The starting design is a 121-residue nanobody set against a mostly helical surface of ComFB, a competence protein from Clostridiaceae.

Target sequence: MTLYNFMETEAKYHLKEVLNKYPTACKCEECKNDILAIALNNLPPKYISRSIGEVSSKLKSQLEGQFPADILRELTKATEIVIRNPRHK

Starting nanobody: QVQLVESGGGLVQAGGSLRLSCAASGFTSSITSWWWYRQAPGKEREWVAAIISGDGASWYADSVKGRFTISRDNAKNTVYLQMNSLKPEDTAVYYCNVLVSRGYYDFQDYWGQGTQVTVSA

Folding the sequences together gives this model.
């Protein structure tokens, strides 16, 4: 069964760009996962029941066009939280 | 709390320019990012641009890239939207929005009342 949250895919894709704008942010895998968890818990999910490679270019365009601001907004909020509550000193 | 006042809207001919301002007062040191949205009659509100308070990184909707520029004046707690090469499709009420950190995990957003931009053919 192929079922995934498209928002999770998009948040992971955009995370590097967002983190690069915060020079004090830790970029380890644990901190990145903390950021993703916080951001994704504040984003409405978009479940797709087909593989990523099978999503038509029309549907992909619509999903990518719908949420760039929301994903960016939640990633910036999550990054600010993790910076203020670091796992590592 | 934060209060926002937008200004700079008006009527302009296609191809013209306008500069919108969003001035913040109150608890402004906790603003983490500034956002512009717009809403045309009969359409859903759409995102236009954003700038973060840190390094001043900015992002734009595809429909305005290359024509609009977002910038900050930290001394005035003000964000600007420079709108060049305006098109009739840019006609909308433009809203300023800020994200404010109120604590470790607590964010609040604040909205301005909007400023009308009308672009005539």
């Amino acid at each position: 069964m192929t079922l995934y949250n498209f928002m999770e895919t998009e948040a992971k894709y955009h995370l590097k760009e967002v983190l690069n704008k915060y020079p004090t942010a830790c970029k380890c895998e644990e901190c990145k996962n903390d950021i993703l968890a916080i951001a994704l818990n504040n984003l409405p999910p978009k479940y797709i029941s087909r593989s990523i490679g099978e999503v038509s270019s029309k549907l992909k365009s619509q999903l990518e066009g719908q949420f760039p601001a929301d994903i960016l907004r939640e990633l910036t909020k999550a990054t600010e939280i993790v910076i203020r509550n670091p796992r590592h000193k | 709390q934060v209060q926002l006042v937008e200004s700079g809207g008006g009527l302009v001919q296609a191809g013209g320019s306008l500069r919108l301002s969003c001035a913040a007062s109150g608890f402004t040191s906790s603003i983490t990012s500034w956002w512009w949205y717009r809403q045309a009659p009969g359409k859903e509100r759409e995102w236009v641009a954003a700038i973060i308070s840190g390094d001043g990184a900015s992002w734009y909707a595809d429909s305005v890239k290359g024509r609009f520029t977002i910038s900050r004046d930290n001394a005035k707690n003000t964000v600007y939207l420079q709108m060049n090469s305006l098109k009739p499709e840019d006609t909308a009420v433009y809203y300023c929005n800020v994200l404010v950190s109120r604590g470790y995990y607590d964010f609040q957003d604040y909205w301005g009342q909007g400023t009308q931009v009308t672009v005539s053919a």

Numbering runs sequentially along each chain, with no antibody scheme. Every structure and binding outcome here is computed, and none is measured.

The nanobody's CDR2 sits over the target's E17, K21 and Y22. Its W35 in CDR1 and W47 in the framework meet a second target helix around A69, and CDR3 follows that helix from R73 past K77 and I81 to R84. Each variant is made from, and compared with, the best design so far, called the template.

## Variant 1: positions 52 and 57

Changing I to L at position 52 and A to G at position 57 is predicted to be beneficial. Leucine rests against the target's Y22, as isoleucine did, while glycine gives up most of alanine's contact with the target's K21. The nanobody's W59 now reaches the target's T76, and its T32 leaves the target's E80. CDR2 may be settling more snugly, though neither change can take the credit alone. Both enter the template.

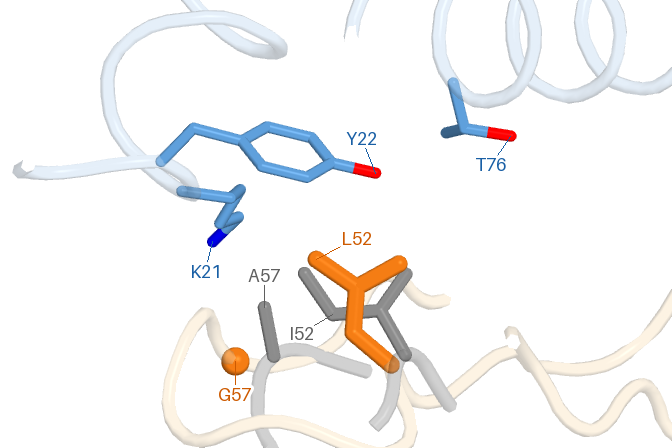
I to L at 52 and A to G at 57 near the target's K21, Y22 and T76, with old side chains gray, new ones orange and target residues blue. Here and below, any dashes link polar atoms that lie close in one sampled model; the text follows the consensus of the predictions, so the two can differ.

## Variant 2: position 104

Y to E at position 104, in CDR3, is predicted to be neutral. Glutamate touches and hydrogen bonds to the target's N85 just as tyrosine does, so the ring seems dispensable. The template stays as it is.

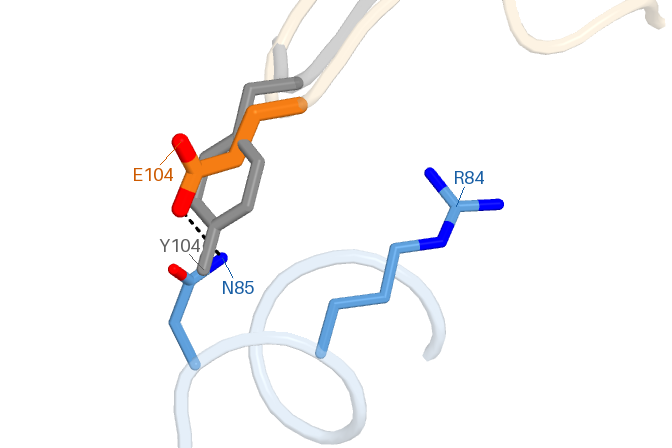
Y to E at 104, beside the target's R84 and N85.

## Variant 3: positions 52 and 59

Together, L to M at position 52 and W to N at position 59 are predicted to be strongly deleterious. The variant has no reliable placement on the target. In the template, W59 hydrogen bonds to the target's E17 and spans V18, K21, L72 and T76, a surface too broad for asparagine. That is a plausible cause, but methionine could also disturb the fit against the target's Y22.

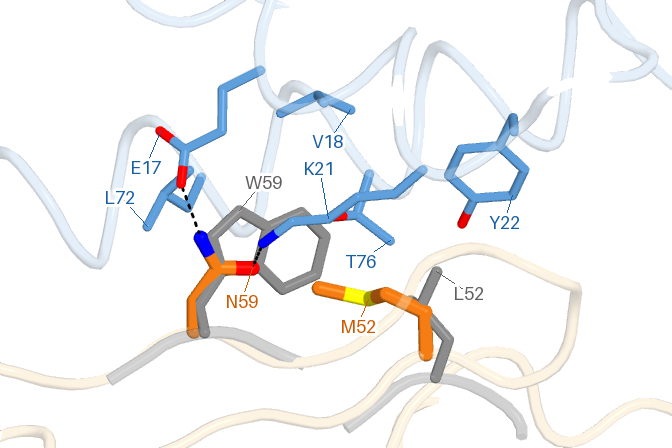
L to M at 52 and W to N at 59, with the target's E17, V18, K21, Y22, L72 and T76.

## Variant 4: position 58

The prediction for S to A at position 58 is neutral. A backbone hydrogen bond to the target's K21 fades, while the nanobody's L52 picks up contact with the same lysine. The two effects may offset each other, and the template keeps serine.

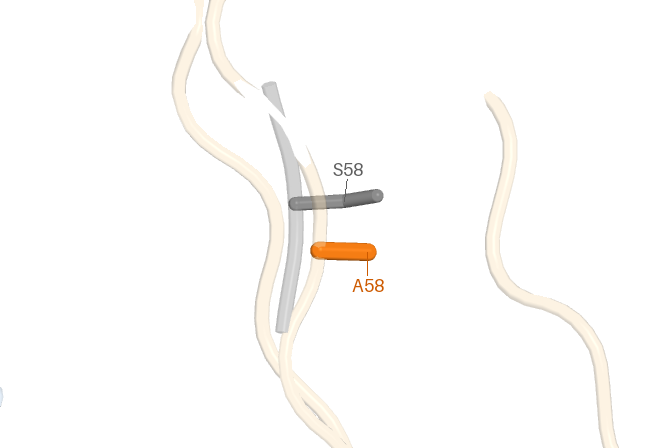
S to A at 58, with no target residue near enough to draw.

## Variant 5: position 55

D to S at position 55 is predicted to be beneficial. Aspartate makes no lasting target contact from this CDR2 position, whereas serine hydrogen bonds to the backbone of the target's K21. A small, uncharged hydroxyl can donate a hydrogen bond and is easier to strip of water than a carboxylate, which may explain the gain. S55 joins the template.

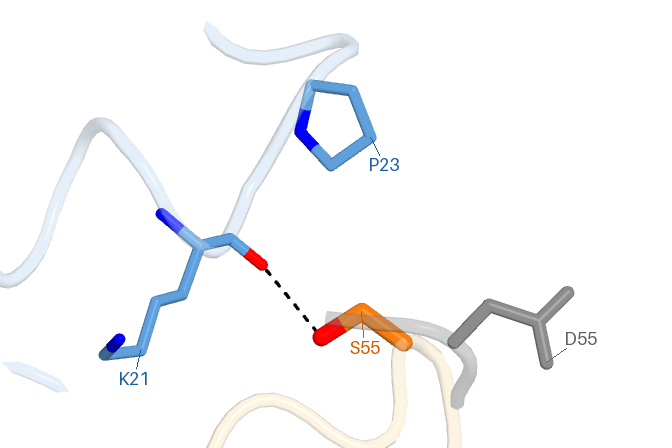
D to S at 55, near the target's K21 and P23.

## Variant 6: positions 55 and 107

Combining S to D at position 55 with F to G at position 107 is predicted to be severely deleterious. The new bond to the target's K21 disappears, and so does the ring covering its K77, E80 and I81. The nanobody's L52 and W59 also leave the target's T76, and its Y105 leaves the target's I81. Undoing the serine is already a known cost, and losing the ring probably adds to it.

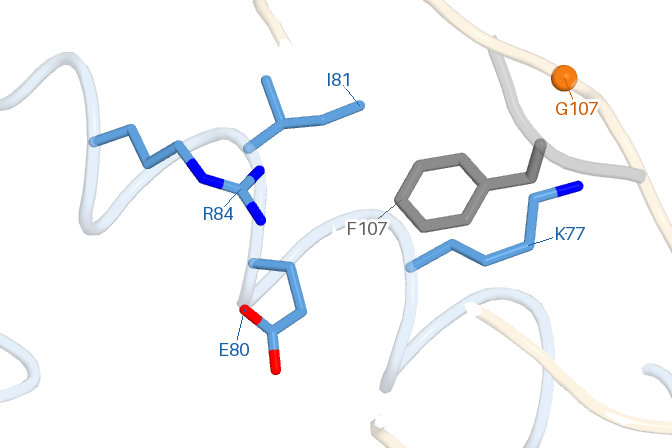
F to G at 107, facing the target's K77, E80, I81 and R84.

## Variant 7: positions 55 and 97

S to D at position 55, this time with N to I at position 97, is predicted to be highly deleterious. Along with the bond to the target's K21, the variant loses the one from asparagine to the target's R73. Isoleucine has no side-chain oxygen to offer arginine, which likely compounds the loss.

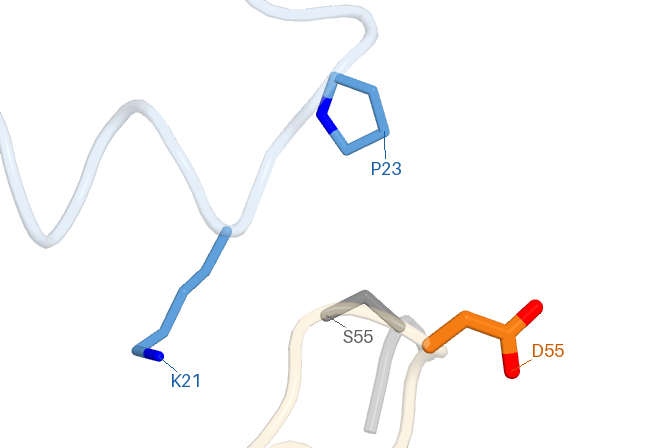
S to D at 55, near the target's K21 and P23.

## Variant 8: positions 53 and 104

S to A at position 53 plus Y to L at position 104 comes out neutral in the prediction. Neither residue at 53 engages the target steadily. Leucine lies against the target's I81 and N85, which tyrosine only grazes in this template, but the nanobody's D109 loses its salt bridge to the target's R73. Neither change is kept.

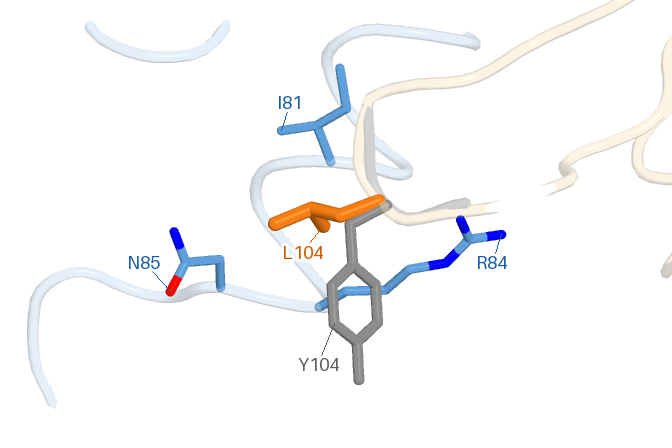
Y to L at 104, with the target's I81, R84 and N85.

## Variant 9: positions 35 and 109

A strongly deleterious result is predicted for W to D at position 35 with D to W at position 109. No convincing complex emerges. Aspartate puts a charge where tryptophan covered the target's L72 and R73, and the new tryptophan cannot form a salt bridge with that arginine. Either could be responsible.

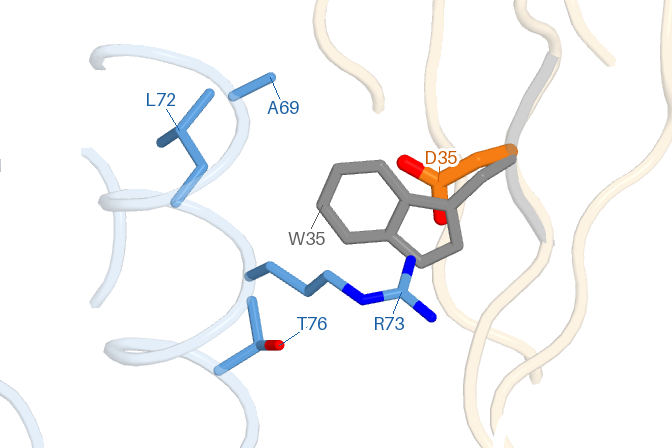
W to D at 35, laid onto the template's pose beside the target's A69, L72, R73 and T76.

## Variant 10: position 52

L to R at position 52 is predicted to be strongly deleterious. The contacts look attractive: arginine hydrogen bonds to the target's Y22 and K21 backbone and forms a salt bridge with its E80, while the nanobody's Y37 gains a bond to the target's R73. However, leucine's contact with the target's T76 goes, as does the bond from the nanobody's W59 to the target's E17. Perhaps the new polar contacts cannot repay the cost of fitting a long, charged side chain here.

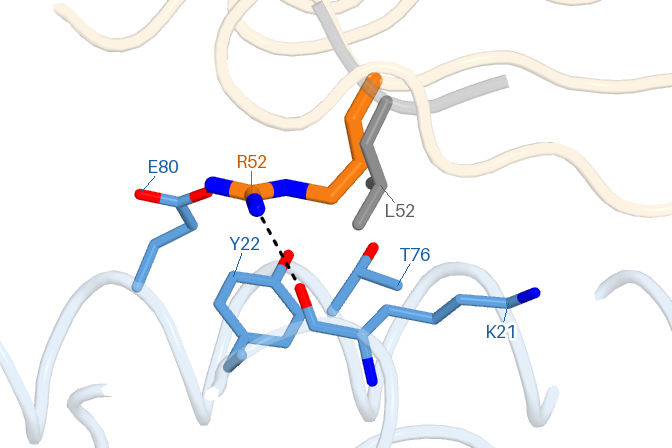
L to R at 52, among the target's K21, Y22, T76 and E80.

## Variant 11: positions 58 and 105

S to D at position 58 and Y to F at position 105 are jointly predicted to be neutral. Position 58 still bonds to the target's K21 through the backbone, which aspartate can supply as well as serine. Phenylalanine meets the target's I81 without needing tyrosine's hydroxyl. The template is unchanged.

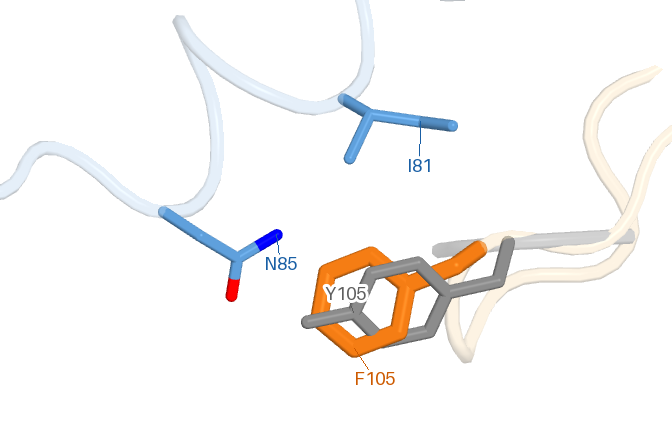
Y to F at 105, next to the target's I81 and N85.

## Variant 12: positions 105 and 109

Pairing Y to L at position 105 with D to L at position 109 is predicted to be deleterious. L105 preserves contact with the target's I81. L109 leans on the target's R73 but cannot pair with its charge, and a new bond from the nanobody's Y37 to that arginine apparently does not compensate.

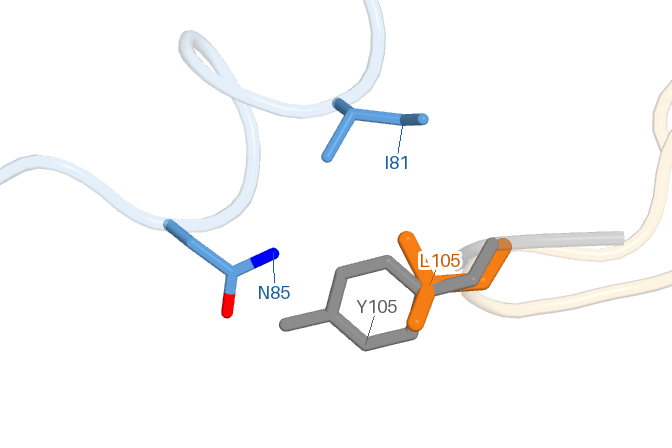
Y to L at 105, next to the target's I81 and N85.

## Variant 13: position 104

For Y to Q at position 104, the predicted effect is neutral. Glutamine turns a glancing contact into a hydrogen bond with the target's N85, yet earns no place in the template. At this edge of the site, water may be an equally good partner.

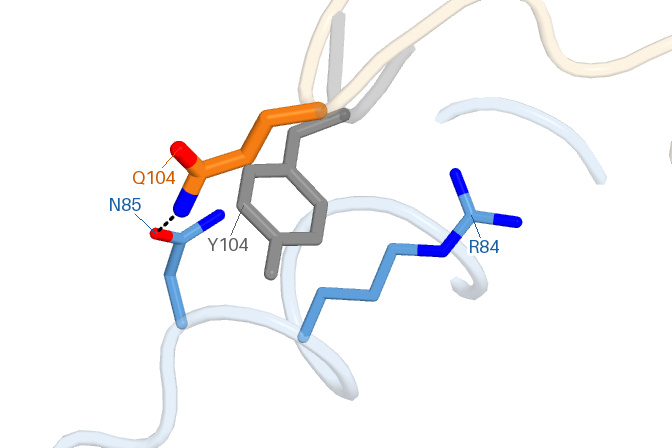
Y to Q at 104, beside the target's R84 and N85.

## Variant 14: position 99

On its own, L to K at position 99 is predicted to be severely deleterious, leaving no dependable binding pose. Leucine lies against the target's R73 and K77, whose long hydrocarbon stems can accommodate a nonpolar neighbor. Lysine brings another positive charge between them, so repulsion is a likely explanation.

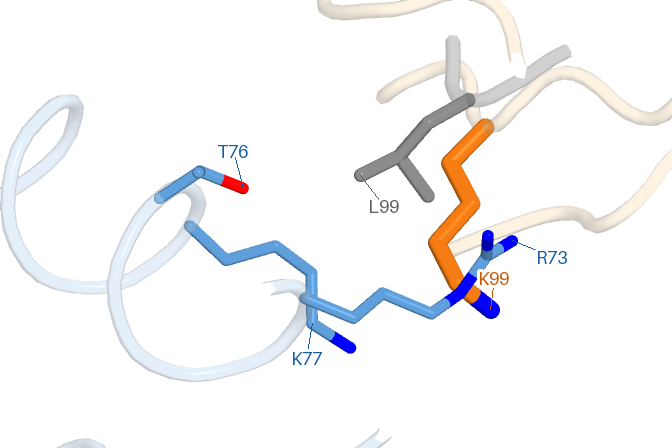
L to K at 99, laid onto the template's pose near the target's R73, T76 and K77.

## Variant 15: positions 52 and 99

L to Y at position 52 with L to W at position 99 is predicted to be highly deleterious. The nanobody finds no clear position on the target. One leucine fitted against the target's K21, Y22 and T76, the other against its R73 and K77, and a large ring may crowd either spot.

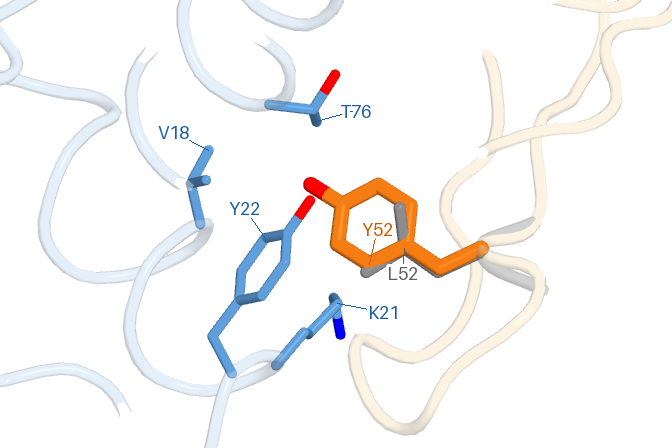
L to Y at 52, laid onto the template's pose with the target's V18, K21, Y22 and T76.

## Variant 16: positions 97 and 98

The combination of N to T at position 97 and V to E at position 98 is predicted to be deleterious. The shorter threonine hardly reaches the target's R73, so asparagine's hydrogen bond is lost. Position 98 has no stable target contact either way, although glutamate could affect the shape of CDR3.

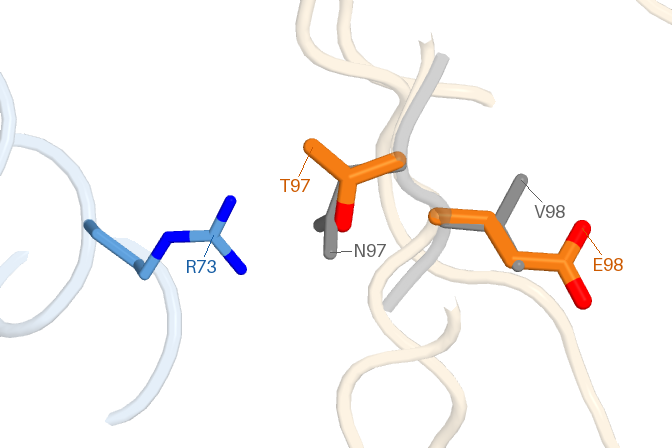
N to T at 97 and V to E at 98, with the target's R73.

## Variant 17: position 105

Y to G at position 105 is predicted to be neutral, so the template keeps tyrosine. Glycine surrenders nearly all contact with the target's I81, suggesting that this ring contributes little. That points to position 109 as the likelier source of the loss in variant 12.

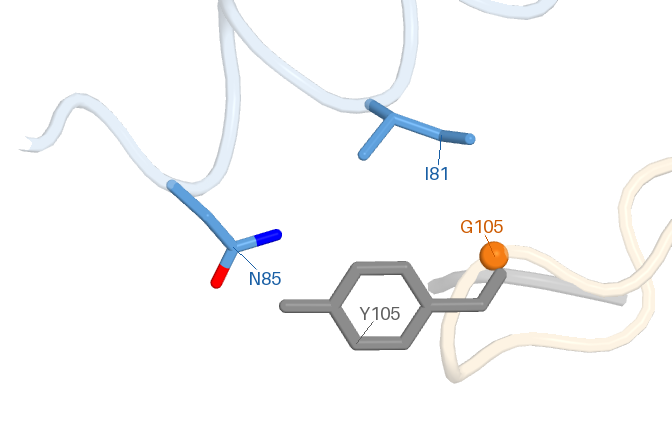
Y to G at 105, near the target's I81 and N85.

## Variant 18: position 52

The prediction for L to V at position 52 is deleterious. Valine still touches the target's Y22 but no longer its K21 or T76. It is nonpolar like leucine, but seems too short to fill the space.

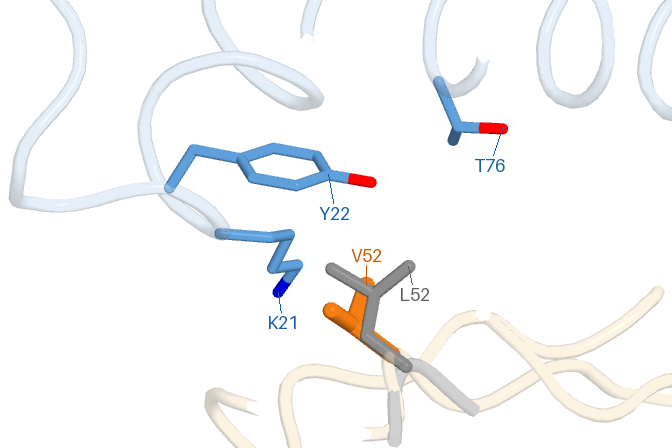
L to V at 52, with the target's K21, Y22 and T76.

## Variant 19: positions 35 and 52

W to L at position 35 alongside L to V at position 52 is predicted to be strongly deleterious. No trustworthy pose remains. Valine alone had a milder effect, so replacing W35 appears to add to the damage, probably because leucine covers less of the target's L72 and R73.

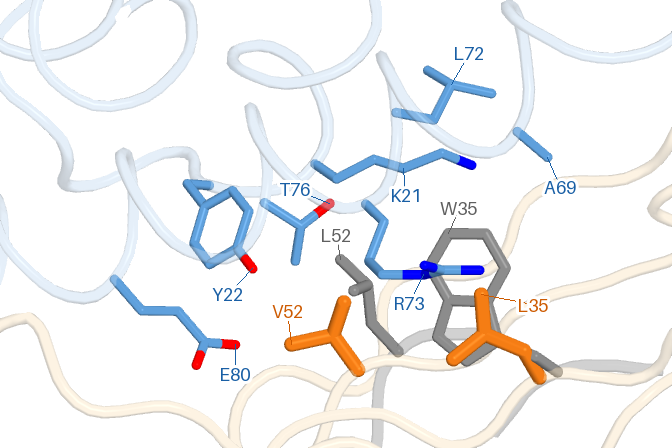
W to L at 35 and L to V at 52, with the target's K21, Y22, A69, L72, R73, T76 and E80.

## What this target wants

The best design is variant 5, carrying I to L at position 52, D to S at position 55 and A to G at position 57. It is predicted to bind far better than the start, with moderate confidence in the modelled interface.

Final nanobody: QVQLVESGGGLVQAGGSLRLSCAASGFTSSITSWWWYRQAPGKEREWVAAILSGSGGSWYADSVKGRFTISRDNAKNTVYLQMNSLKPEDTAVYYCNVLVSRGYYDFQDYWGQGTQVTVSA

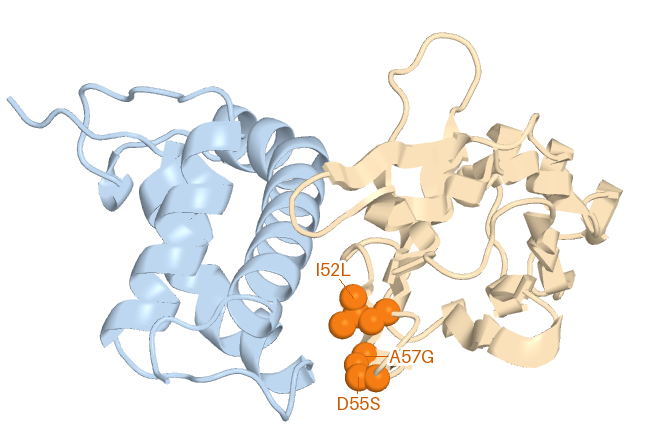
The final complex, with the target pale blue, the nanobody pale orange and the side chains that differ from the start as orange spheres.

The predictions favor closely fitted nonpolar side chains: leucine at 52 against the target's K21, Y22 and T76, and leucine at 99 against its R73 and K77. They also favor keeping the nanobody's broad rings at W35, W59 and F107, though these were only replaced alongside other changes.

Among polar contacts, they favor serine at 55 for the target's K21 backbone and, less certainly, asparagine at 97 and aspartate at 109 for its R73. Positions 58, 104 and 105 appear tolerant.

The changes to avoid, by these predictions, are a positive charge at 52 or 99, a shorter side chain at 52, aspartate at 55, and enlarging both leucines into rings.